The STAS domain of RsbRA, the RsbT co-antagonist protein of Bacillus subtilis, poses a problem of mixed chemistry. At this site, nonpolar side chains lie among lysines, acids, amides and exposed backbone. A binder has to cover the greasy parts while offering partners to the polar groups it takes out of water.

The target sequence: SAPLIPVFENITVMPLVGTIDTERAKRIMENLLNGVVKHRSQVVLIDITGVPVVDTMVAHHIIQASEAVRLVGAKCLLAGIRPEIAQTIVNLGIDLSQVITKNTLQKGIQTALEMT

The starting antibody Fv: VH: EVQLVESGGGLVQPGGSLRLSCAASGFTFSYYDMNWVRQAPGKGLEWVGEIEAKIYGGTTHYAESVKGRFTISRDDSKNSLYLQMNSLKTEDTAVYYCAREGILVYDDGGYHETEFPWGQGTTVTVSS VL: DIVMTQTPLSLSVTPGQPASISCKSSQSLLNLYGNNLLNWVLQKPGQSPQRLIYEGSKRDSGVPDRFSGSGSGTDFTLKISRVEAEDVGVYYCMQTFVNLTFGQGTKLEIK

Folding the sequences together gives this model.
């Protein structure tokens, strides 16, 4: 499972490592929402640096997670997406404009700090 | 071979303006966050600012010493990074370097940083 | 901003002897994945900076094995086991955790 890690007062990180299938995506969503509420997060970063394959299914799950986080009152950022993967997702017509994306976790944390 | 070549340096009076360029080759420029770093004569390295790749929003960040006076921009179609310097002070006299920021990647061995190449520098002199 | 403090600011070393440079950061440079986002950069006379060490201890391509980095979190050390004439220059620690900030530099000279 993928725990949420509070890195600053109102900022939590969910690092994801490995392959994401449908069943794992369900558990990730449950953990994400529970952790946001538990930690009273204002900003959540989903870090996919360690996810080797980001296809259309993974991309749509990330979008769904972002939407769910917004519904519970937090902002969601995506970190650790390699530039060639980000370009591929955009080229496939998948809309990531609703999700702030950053190259690295450090850049994501910097952005989250600016938002709080 | 990765290359970063700065240009546009010169002599300028206090209060003047100057625009520096950094021409990139040997890599996909549009994928990378880019930095400006300067070095005053006889002094150490000082970060000036950064611009993120446009896919990540193209956001800029600046050192406090230059905020409001300097503007970083990029043109991915020309593989070029720019530094617009306004309201120049004698303290801005320095060699200006562009540098490509490394990223943290994951592979079989875990996480590791990529290369961090530097340009050759261009000299800006601000004096009366 | 993360403040980087280097010691010593100057070293004069007999060829073949070791050298050691210390760098302290005002906050931990260890990320959530266990990587120290600390670099050592050498600027040889008349040249642009070049990265020697990344992640606190990993040598960049082409860097001789007499250079080694150690430390974690806030305290880092660069060691040169046997100083050679080509090692002359100014050594900077540079953090890449948030923005870039540099130590003051350590000038290495041969005596």
């Amino acid at each position: 499972s993928a725990p949420l890690i509070p890195v600053f007062e109102n900022i939590t990180v969910m690092p994801l490592v490995g392959t994401i299938d449908t069943e794992r995506a369900k558990r990730i969503m449950e953990n994400l929402l529970n952790g946001v509420v538990k930690h009273r997060s204002q900003v959540v970063l989903i870090d996919i640096t360690g996810v080797p394959v980001v296809d259309t299914m993974v991309a749509h799950h990330i979008i769904q997670a972002s939407e769910a986080v917004r519904l519970v009152g937090a902002k969601c950022l995506l970190a650790g997406i390699r530039p060639e993967i980000a370009q591929t997702i955009v080229n496939l017509g998948i809309d990531l404009s609703q999700v702030i994306t950053k190259n690295t976790l450090q850049k994501g944390i910097q952005t989250a700090l600016e938002m709080t | 071979e990765v290359q970063l070549v700065e240009s546009g340096g010169g002599l300028v009076q206090p209060g003047g303006s100057l625009r520096l360029s950094c021409a990139a080759s040997g890599f996909t420029f549009s994928y990378y966050d880019m930095n400006w770093v300067r070095q005053a004569p006889g002094k150490g390295l000082e970060w000036v600012g950064e611009i993120e790749a446009k896919i990540y929003g193209g956001t800029t960040h600046y050192a406090e010493s230059v905020k409001g006076r300097f503007t970083i921009s990029r043109d991915d179609s020309k593989n070029s990074l720019y530094l617009q310097m306004n309201s120049l002070k004698t303290e801005d006299t320095a060699v200006y370097y562009c540098a490509r920021e490394g990223i943290l990647v994951y592979d079989d061995g875990g996480y590791h940083e990529t290369e961090f190449p530097w340009g050759q520098g261009t000299t800006v002199t601000v004096s009366s | 901003d993360i403040v980087m403090t280097q010691t010593p600011l100057s070293l004069s070393v007999t060829p073949g002897q070791p050298a050691s440079i210390s760098c302290k950061s005002s906050q931990s440079l260890l990320n959530l994945y266990g990587n120290n986002l600390l670099n050592w950069v050498l600027q040889k006379p008349g040249q642009s900076p070049q990265r020697l060490i990344y992640e606190g201890s990993k040598r960049d391509s082409g860097v001789p094995d007499r250079f080694s980095g150690s430390g974690s979190g806030t305290d880092f050390t660069l060691k040169i086991s046997r100083v050679e004439a080509e090692d002359v220059g100014v050594y900077y620690c540079m953090q890449t955790f948030v923005n870039l900030t540099f130590g003051q530099g350590t000038k290495l000279e041969i005596k």

Structures and outcomes alike are computed rather than measured, with each binding change reflecting a prediction of the variant's interface. Binder residues are marked HC (heavy chain) or LC (light chain), and unmarked residues belong to the target. Numbering runs sequentially along each chain. Each variant is built on, and compared with, the best design so far: the incumbent.

## LC Phe97Leu

Does the LC Phe97Leu variant bind less or more avidly than the starting design? About equally, the prediction says, so the start remains the incumbent. Either side chain at this CDR-L3 position only grazes Gln106, suggesting that the ring contributes little.

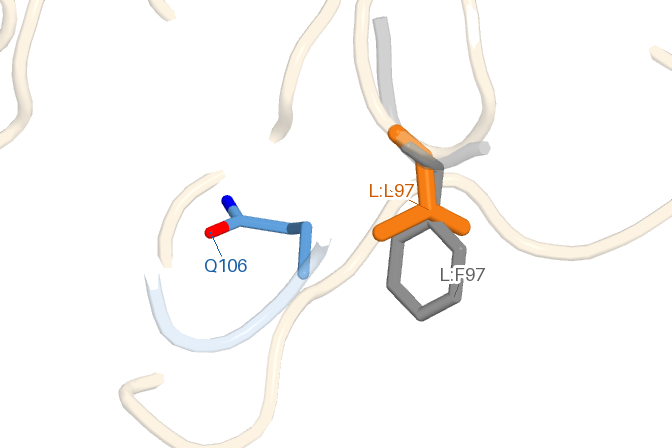
LC Phe97Leu beside target Gln106, with the old side chain gray, the new one orange and the target blue. In every panel, a dashed line is a polar contact in that particular model; the description keeps to bonds found in a majority of the models.

## HC Tyr31Met/LC Tyr33Lys

Is the interaction likely to be reinforced by HC Tyr31Met/LC Tyr33Lys? No, it is predicted to be severely undermined. In CDR-L1, tyrosine rests against Pro15 and Asp47 and hydrogen-bonds to the acid, whereas lysine offers only a salt bridge to Asp47. In CDR-H1, methionine trades Pro83 and Glu84 for Gln87. Losing either ring's packing could be responsible, and both mutations are dropped.

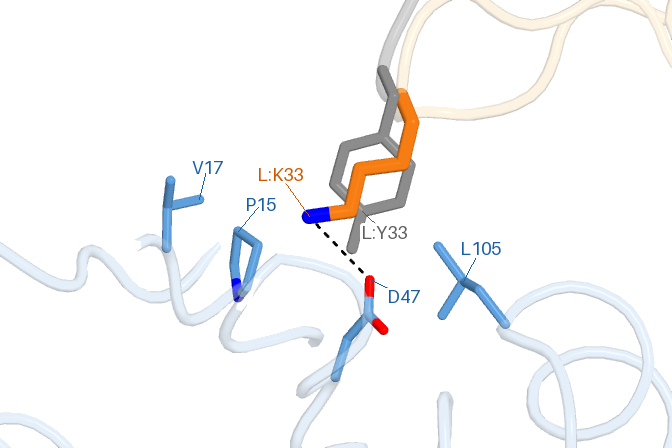
LC Tyr33Lys with target Pro15, Val17, Asp47 and Leu105.

## HC Glu50Ala/HC Ile55Val

Which way does binding move with HC Glu50Ala/HC Ile55Val? Downward in the prediction, so this CDR-H2 pair is discarded. Alanine gives up a salt bridge to Lys107, while valine makes a backbone hydrogen bond to Thr101 where isoleucine only skimmed the surface. HC His61 also loses Gln110 and Glu114. The lost contacts plausibly outweigh the gains, though neither mutation is isolated.

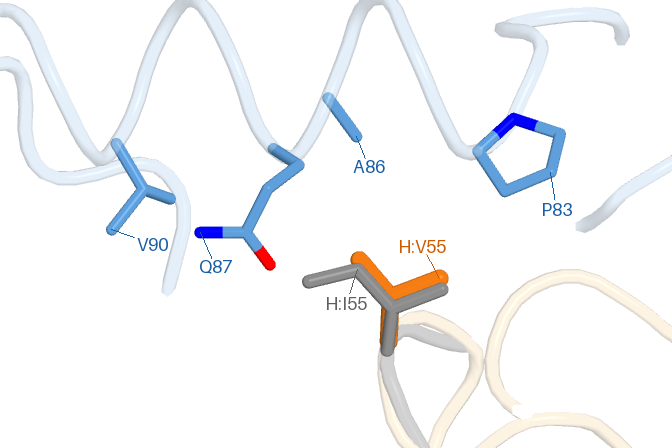
HC Ile55Val with target Pro83, Ala86, Gln87 and Val90.

## HC Gly102Tyr

Would you expect HC Gly102Tyr to bind less or more avidly? Slightly more avidly, as modelled, and it becomes the incumbent. The CDR-H3 glycine has no lasting target contact, while tyrosine makes a backbone hydrogen bond to Asn103. Replacing flexible glycine with a large residue may help settle the loop.

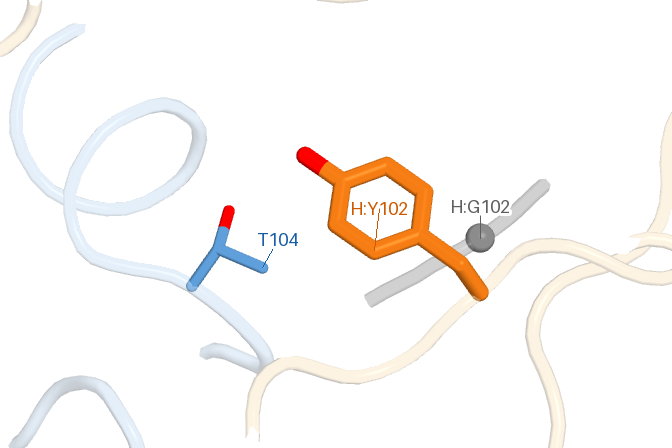
HC Gly102Tyr beside target Thr104.

## HC Tyr111Phe/LC Phe97Thr

Does HC Tyr111Phe/LC Phe97Thr reinforce the interaction? No, predicted binding stays about level, and the incumbent stands. The CDR-H3 ring covers Thr49 and Gly50 with or without its hydroxyl, and threonine brushes Gln106 as phenylalanine did. The bond from HC Tyr102 to Asn103 disappears without evident cost, a caution against crediting it too much.

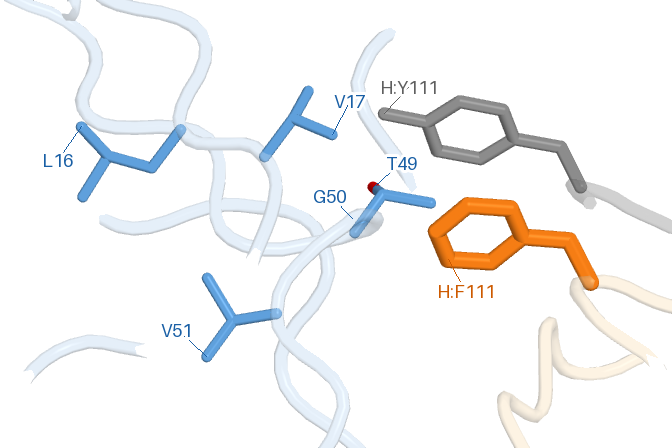
HC Tyr111Phe with target Val17, Thr49 and Gly50.

## HC Tyr31Leu/HC Glu52Trp

In which direction does HC Tyr31Leu/HC Glu52Trp take binding? Steeply downward, by prediction, and the pair is rejected. In the incumbent, the tyrosine lies against Pro83, Glu84 and Gln87, and the CDR-H2 glutamate forms a salt bridge with Lys102. The variant cannot be placed reliably on the target, so blaming the lost ring, lost charge or added bulk is conjecture.

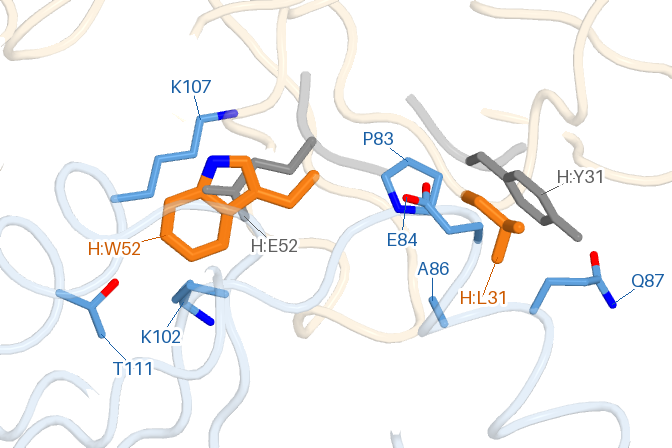
HC Tyr31Leu/HC Glu52Trp with target Pro83, Glu84, Gln87 and Lys102.

## HC Ile55Phe/HC Ile103Tyr

Is the HC Ile55Phe/HC Ile103Tyr variant a less or more avid binder? Far more avid in the prediction, and both mutations join the incumbent.

Where isoleucine packed only against Ala86, HC Phe55 reaches Ile81, Ala86, Ile89, Val90 and Thr101, keeping the backbone hydrogen bond to Thr101. In CDR-H3, HC Tyr103 retains Pro83 and exchanges Asn103 for Arg82. Nearby, HC Tyr31 gains Ala86 and Val90 while releasing Glu84. Burying a largely nonpolar patch under a broad ring is an attractive explanation, but the mutations arrive together and share the credit.

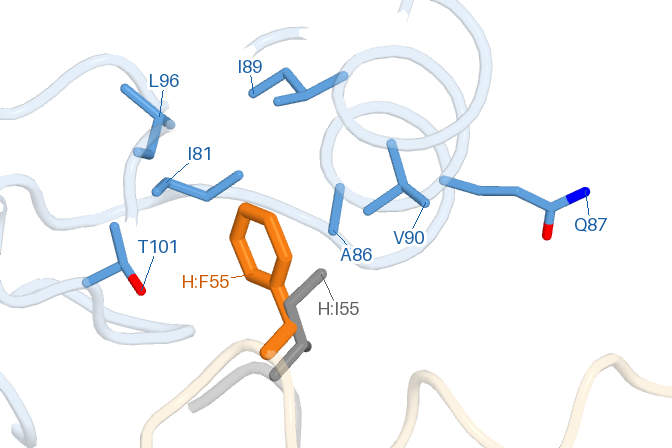
HC Ile55Phe with target Ile81, Ala86, Ile89, Val90 and Thr101.

## LC Asn99Tyr

Is LC Asn99Tyr likely to strengthen the interaction? No, it is expected to leave things much as they are, and is not kept. This CDR-L3 position swaps a glancing contact with Gln110 for a hydrogen bond to Glu114. Competition from water may make that bond worth little.

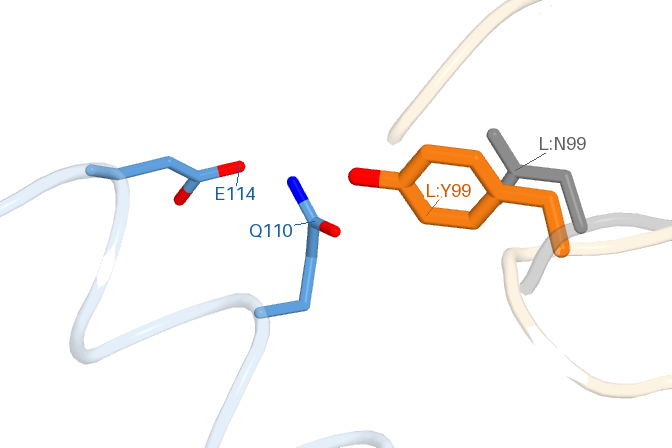
LC Asn99Tyr with target Gln110 and Glu114.

## HC Val105Ile/LC Phe97Thr

Where does binding go with HC Val105Ile/LC Phe97Thr? Neither clearly up nor down, as computed, so the incumbent stays. In CDR-H3, valine skims Thr49 and Arg82, and isoleucine skims only Arg82. LC Thr97 remains at the fringe of Gln106. Both positions seem too peripheral for these swaps to matter.

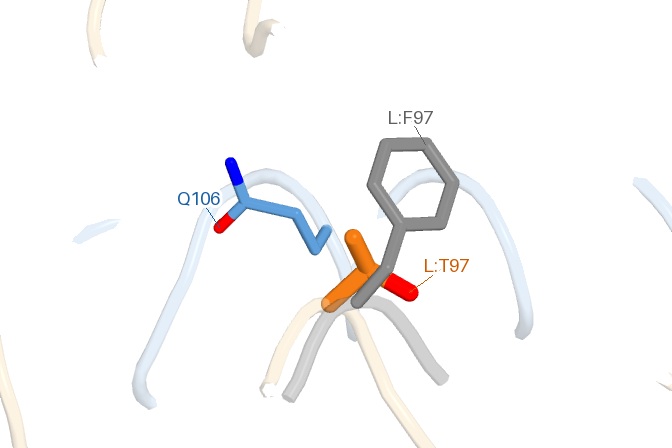
LC Phe97Thr beside target Gln106.

## HC Leu104Tyr

Does HC Leu104Tyr bind less or more avidly than the incumbent? About equally in the prediction, and leucine is retained. The larger CDR-H3 side chain adds Thr104 to faint contacts with Thr49 and Arg82, but settles against none of them. Extra size apparently earns little without close packing.

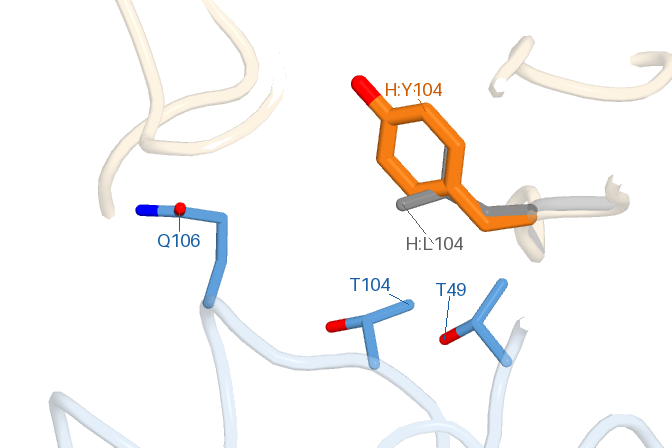
HC Leu104Tyr with target Thr49, Thr104 and Gln106.

## LC Leu32Asn

Will LC Leu32Asn reinforce the interface? No, modelled binding hardly changes, and the mutation is set aside. The CDR-L1 leucine touches Ile5, Val7, Val13 and Leu105, while asparagine keeps only Leu105. Giving up so much nonpolar packing would ordinarily carry a cost, so the contacts do not explain this result.

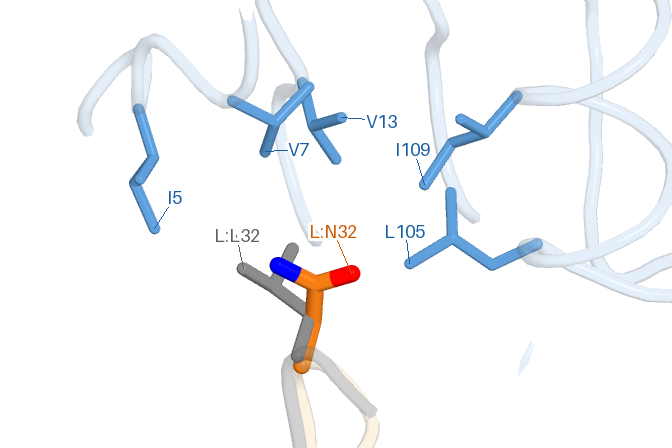
LC Leu32Asn with target Ile5, Val7, Val13 and Leu105.

## HC Tyr103Phe

Which way does HC Tyr103Phe shift binding? There is no clear predicted shift, and tyrosine stays. Both rings lie against Arg82 and Pro83. Since the mutation removes only a hydroxyl, whatever this side chain contributes probably comes from its ring.

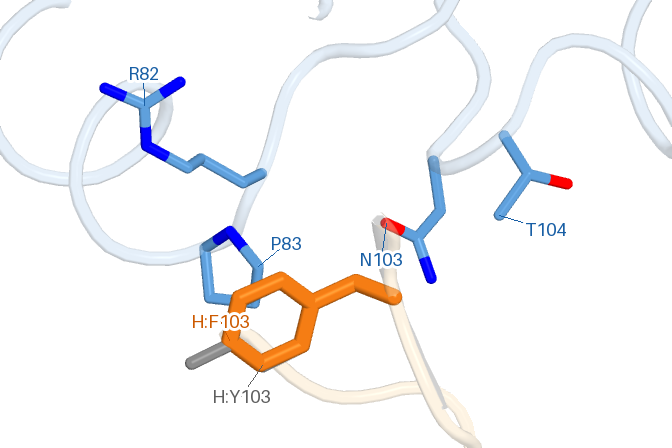
HC Tyr103Phe with target Arg82, Pro83, Asn103 and Thr104.

## LC Leu32Trp

Should LC Leu32Trp bind less or more avidly? About as avidly, by prediction, leaving the incumbent in place. Tryptophan holds Val7 and Leu105 but misses Ile5 and Val13. Leucine, asparagine and tryptophan all reach Leu105 and fare alike, suggesting a tolerant position.

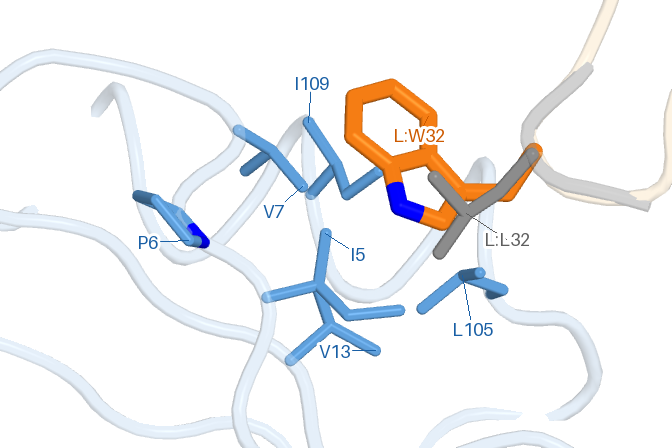
LC Leu32Trp with target Ile5, Val7, Val13 and Leu105.

## HC Glu50Phe

Is the interaction likely to gain from HC Glu50Phe? No, its computed strength is about the same, and glutamate remains. Phenylalanine replaces the salt bridge to Lys107 with packing against that lysine, while HC Glu101 picks up a salt bridge to it. This compensation may be why the ring is tolerated, whereas the earlier alanine made no lasting contact.

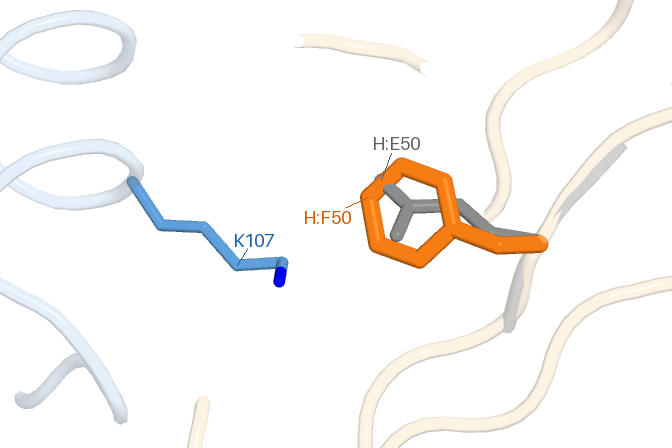
HC Glu50Phe beside target Lys107.

## HC Tyr111Gln/LC Asn99Leu

Does binding rise or fall with HC Tyr111Gln/LC Asn99Leu? It holds roughly steady in the prediction, and the pair is not adopted. Glutamine keeps the packing against Thr49 and hydrogen-bonds to Asp47 and Thr49, but LC Tyr33 loses contacts with those same residues, so the changes may cancel. Leucine loses asparagine's light touch on Gln110 and finds no stable partner.

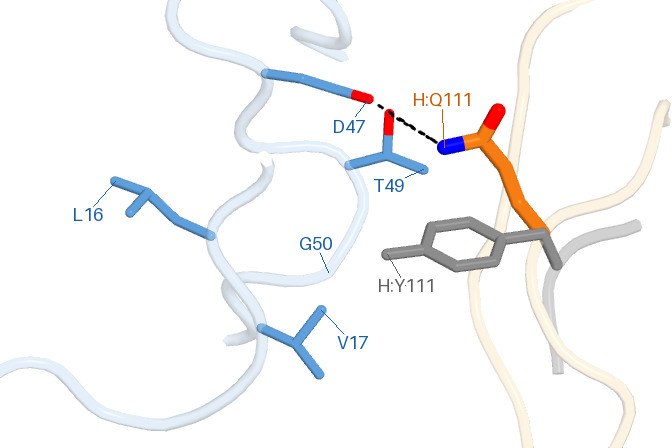
HC Tyr111Gln with target Asp47, Thr49 and Gly50.

## LC Val98Leu/LC Asn99Leu

Does LC Val98Leu/LC Asn99Leu hold the target less or more avidly? Slightly more avidly, as modelled, making it the incumbent. LC Leu98 keeps valine's contact with Gln110 and extends to Leu113, while LC Leu99 rests against Gln110, which asparagine only grazed. HC His61 also gains a hydrogen bond to Glu114.

The leucines plausibly cover this target helix more fully. LC Leu99 had no partner in the previous variant, so its fit may depend on its neighbor.

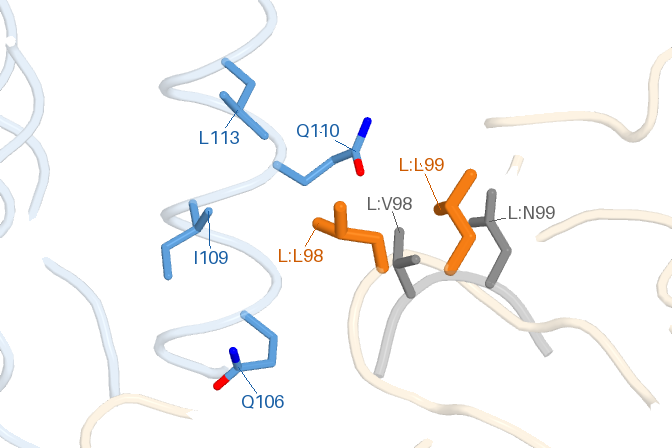
LC Val98Leu/LC Asn99Leu with target Gln106, Ile109, Gln110 and Leu113.

## HC Tyr31Asp/HC Tyr111Phe

Is HC Tyr31Asp/HC Tyr111Phe likely to reinforce binding? No, it is predicted to weaken it, and is dropped. Aspartate keeps Pro83 and Gln87, hydrogen-bonding to the latter, but loses Ala86 and Val90. HC Phe111 adds Val17 and Gly50 to the Thr49 contact. Because that phenylalanine was tolerated in an earlier pair, suspicion falls on the short, charged aspartate facing nonpolar helix residues.

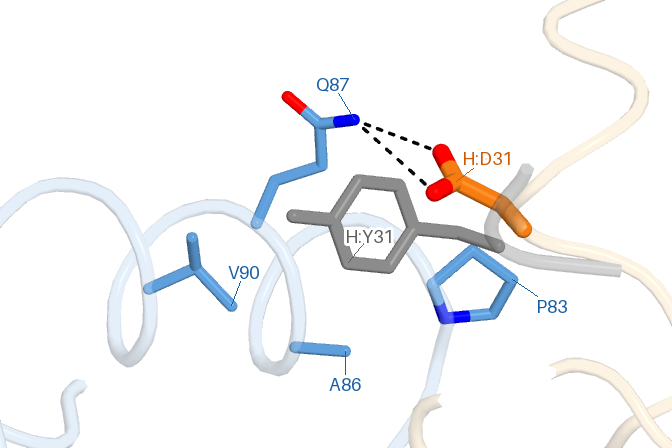
HC Tyr31Asp with target Pro83, Ala86, Gln87 and Val90.

## HC Glu101Trp

What direction does binding take with HC Glu101Trp? Downward, as computed, so glutamate stays. Both CDR-H3 side chains lean on Lys107, but with tryptophan, HC Asp33 loses its salt bridge to that lysine and HC Tyr102 its bond to Asn103. Each contact has vanished harmlessly before, so the cost may come from losing both while replacing an acid with a bulky ring.

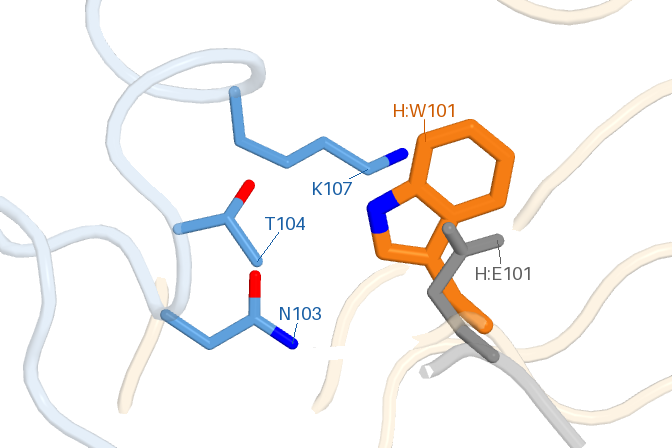
HC Glu101Trp with target Asn103, Thr104 and Lys107.

## HC Tyr31Asp/HC Tyr102Ala

Will HC Tyr31Asp/HC Tyr102Ala bind less or more avidly? Less avidly, the prediction says, and the incumbent holds. Aspartate retains only Pro83, giving up Ala86, Gln87 and Val90. Alanine loses the backbone hydrogen bond to Asn103 and merely brushes Thr104. Either mutation could contribute, although reduced helix coverage echoes the other aspartate variant.

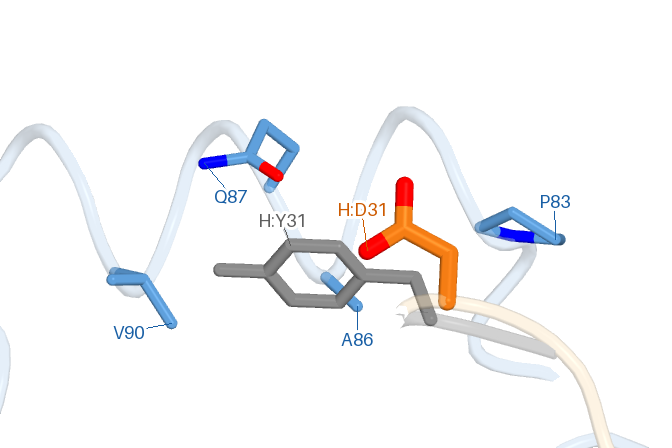
HC Tyr31Asp with target Pro83, Ala86, Gln87 and Val90.

## What this target wants

The best design overall carries HC Ile55Phe/HC Gly102Tyr/HC Ile103Tyr/LC Val98Leu/LC Asn99Leu and is predicted to bind far better than the start, with a confidently modelled interface.

Its sequence: VH: EVQLVESGGGLVQPGGSLRLSCAASGFTFSYYDMNWVRQAPGKGLEWVGEIEAKFYGGTTHYAESVKGRFTISRDDSKNSLYLQMNSLKTEDTAVYYCAREYYLVYDDGGYHETEFPWGQGTTVTVSS VL: DIVMTQTPLSLSVTPGQPASISCKSSQSLLNLYGNNLLNWVLQKPGQSPQRLIYEGSKRDSGVPDRFSGSGSGTDFTLKISRVEAEDVGVYYCMQTFLLLTFGQGTKLEIK

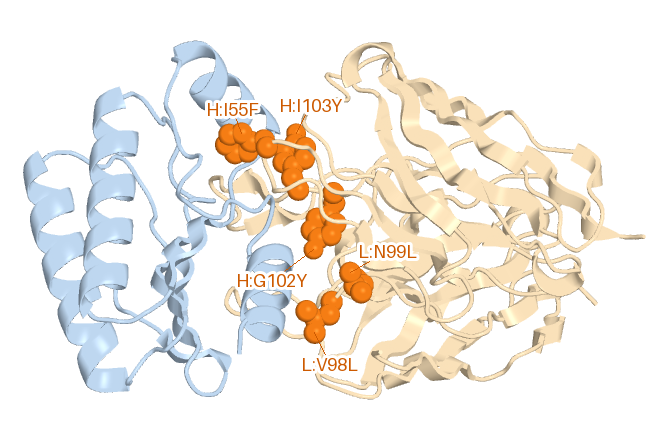
The whole final complex, with the target pale blue, the binder pale orange and side chains that differ from the start as orange spheres.

The predictions favor aromatic coverage of the target from Ile81 to Val90: HC Phe55 on the nonpolar patch, HC Tyr31 along the helix, and tyrosine or phenylalanine at HC 103 against Arg82 and Pro83. They show smaller preferences for HC Tyr102 over glycine and for paired leucines at LC 98 and 99, beside Gln110 and Leu113.

The favored design also meets the target's lysines with acids, placing HC Glu52 at Lys102 and HC Asp33, HC Glu50 and HC Glu101 around Lys107, although phenylalanine can substitute at HC 50. LC Tyr33 supplies both packing and a hydrogen bond at Asp47. HC Tyr56 and HC Tyr106 make broad contacts too, but their importance is untested. LC 32, LC 97, HC 104, HC 105 and HC 111 appear more forgiving.

The predictions argue against tryptophan at HC 101. Every variant replacing HC Tyr31 also fares worse, though always with a second mutation, and the same caveat applies to LC Tyr33Lys, HC Glu52Trp, HC Tyr102Ala and the shortening of HC 50 and 55. Overall, they favor large side chains that lie closely against nonpolar surface while leaving the target's lysines with acidic partners.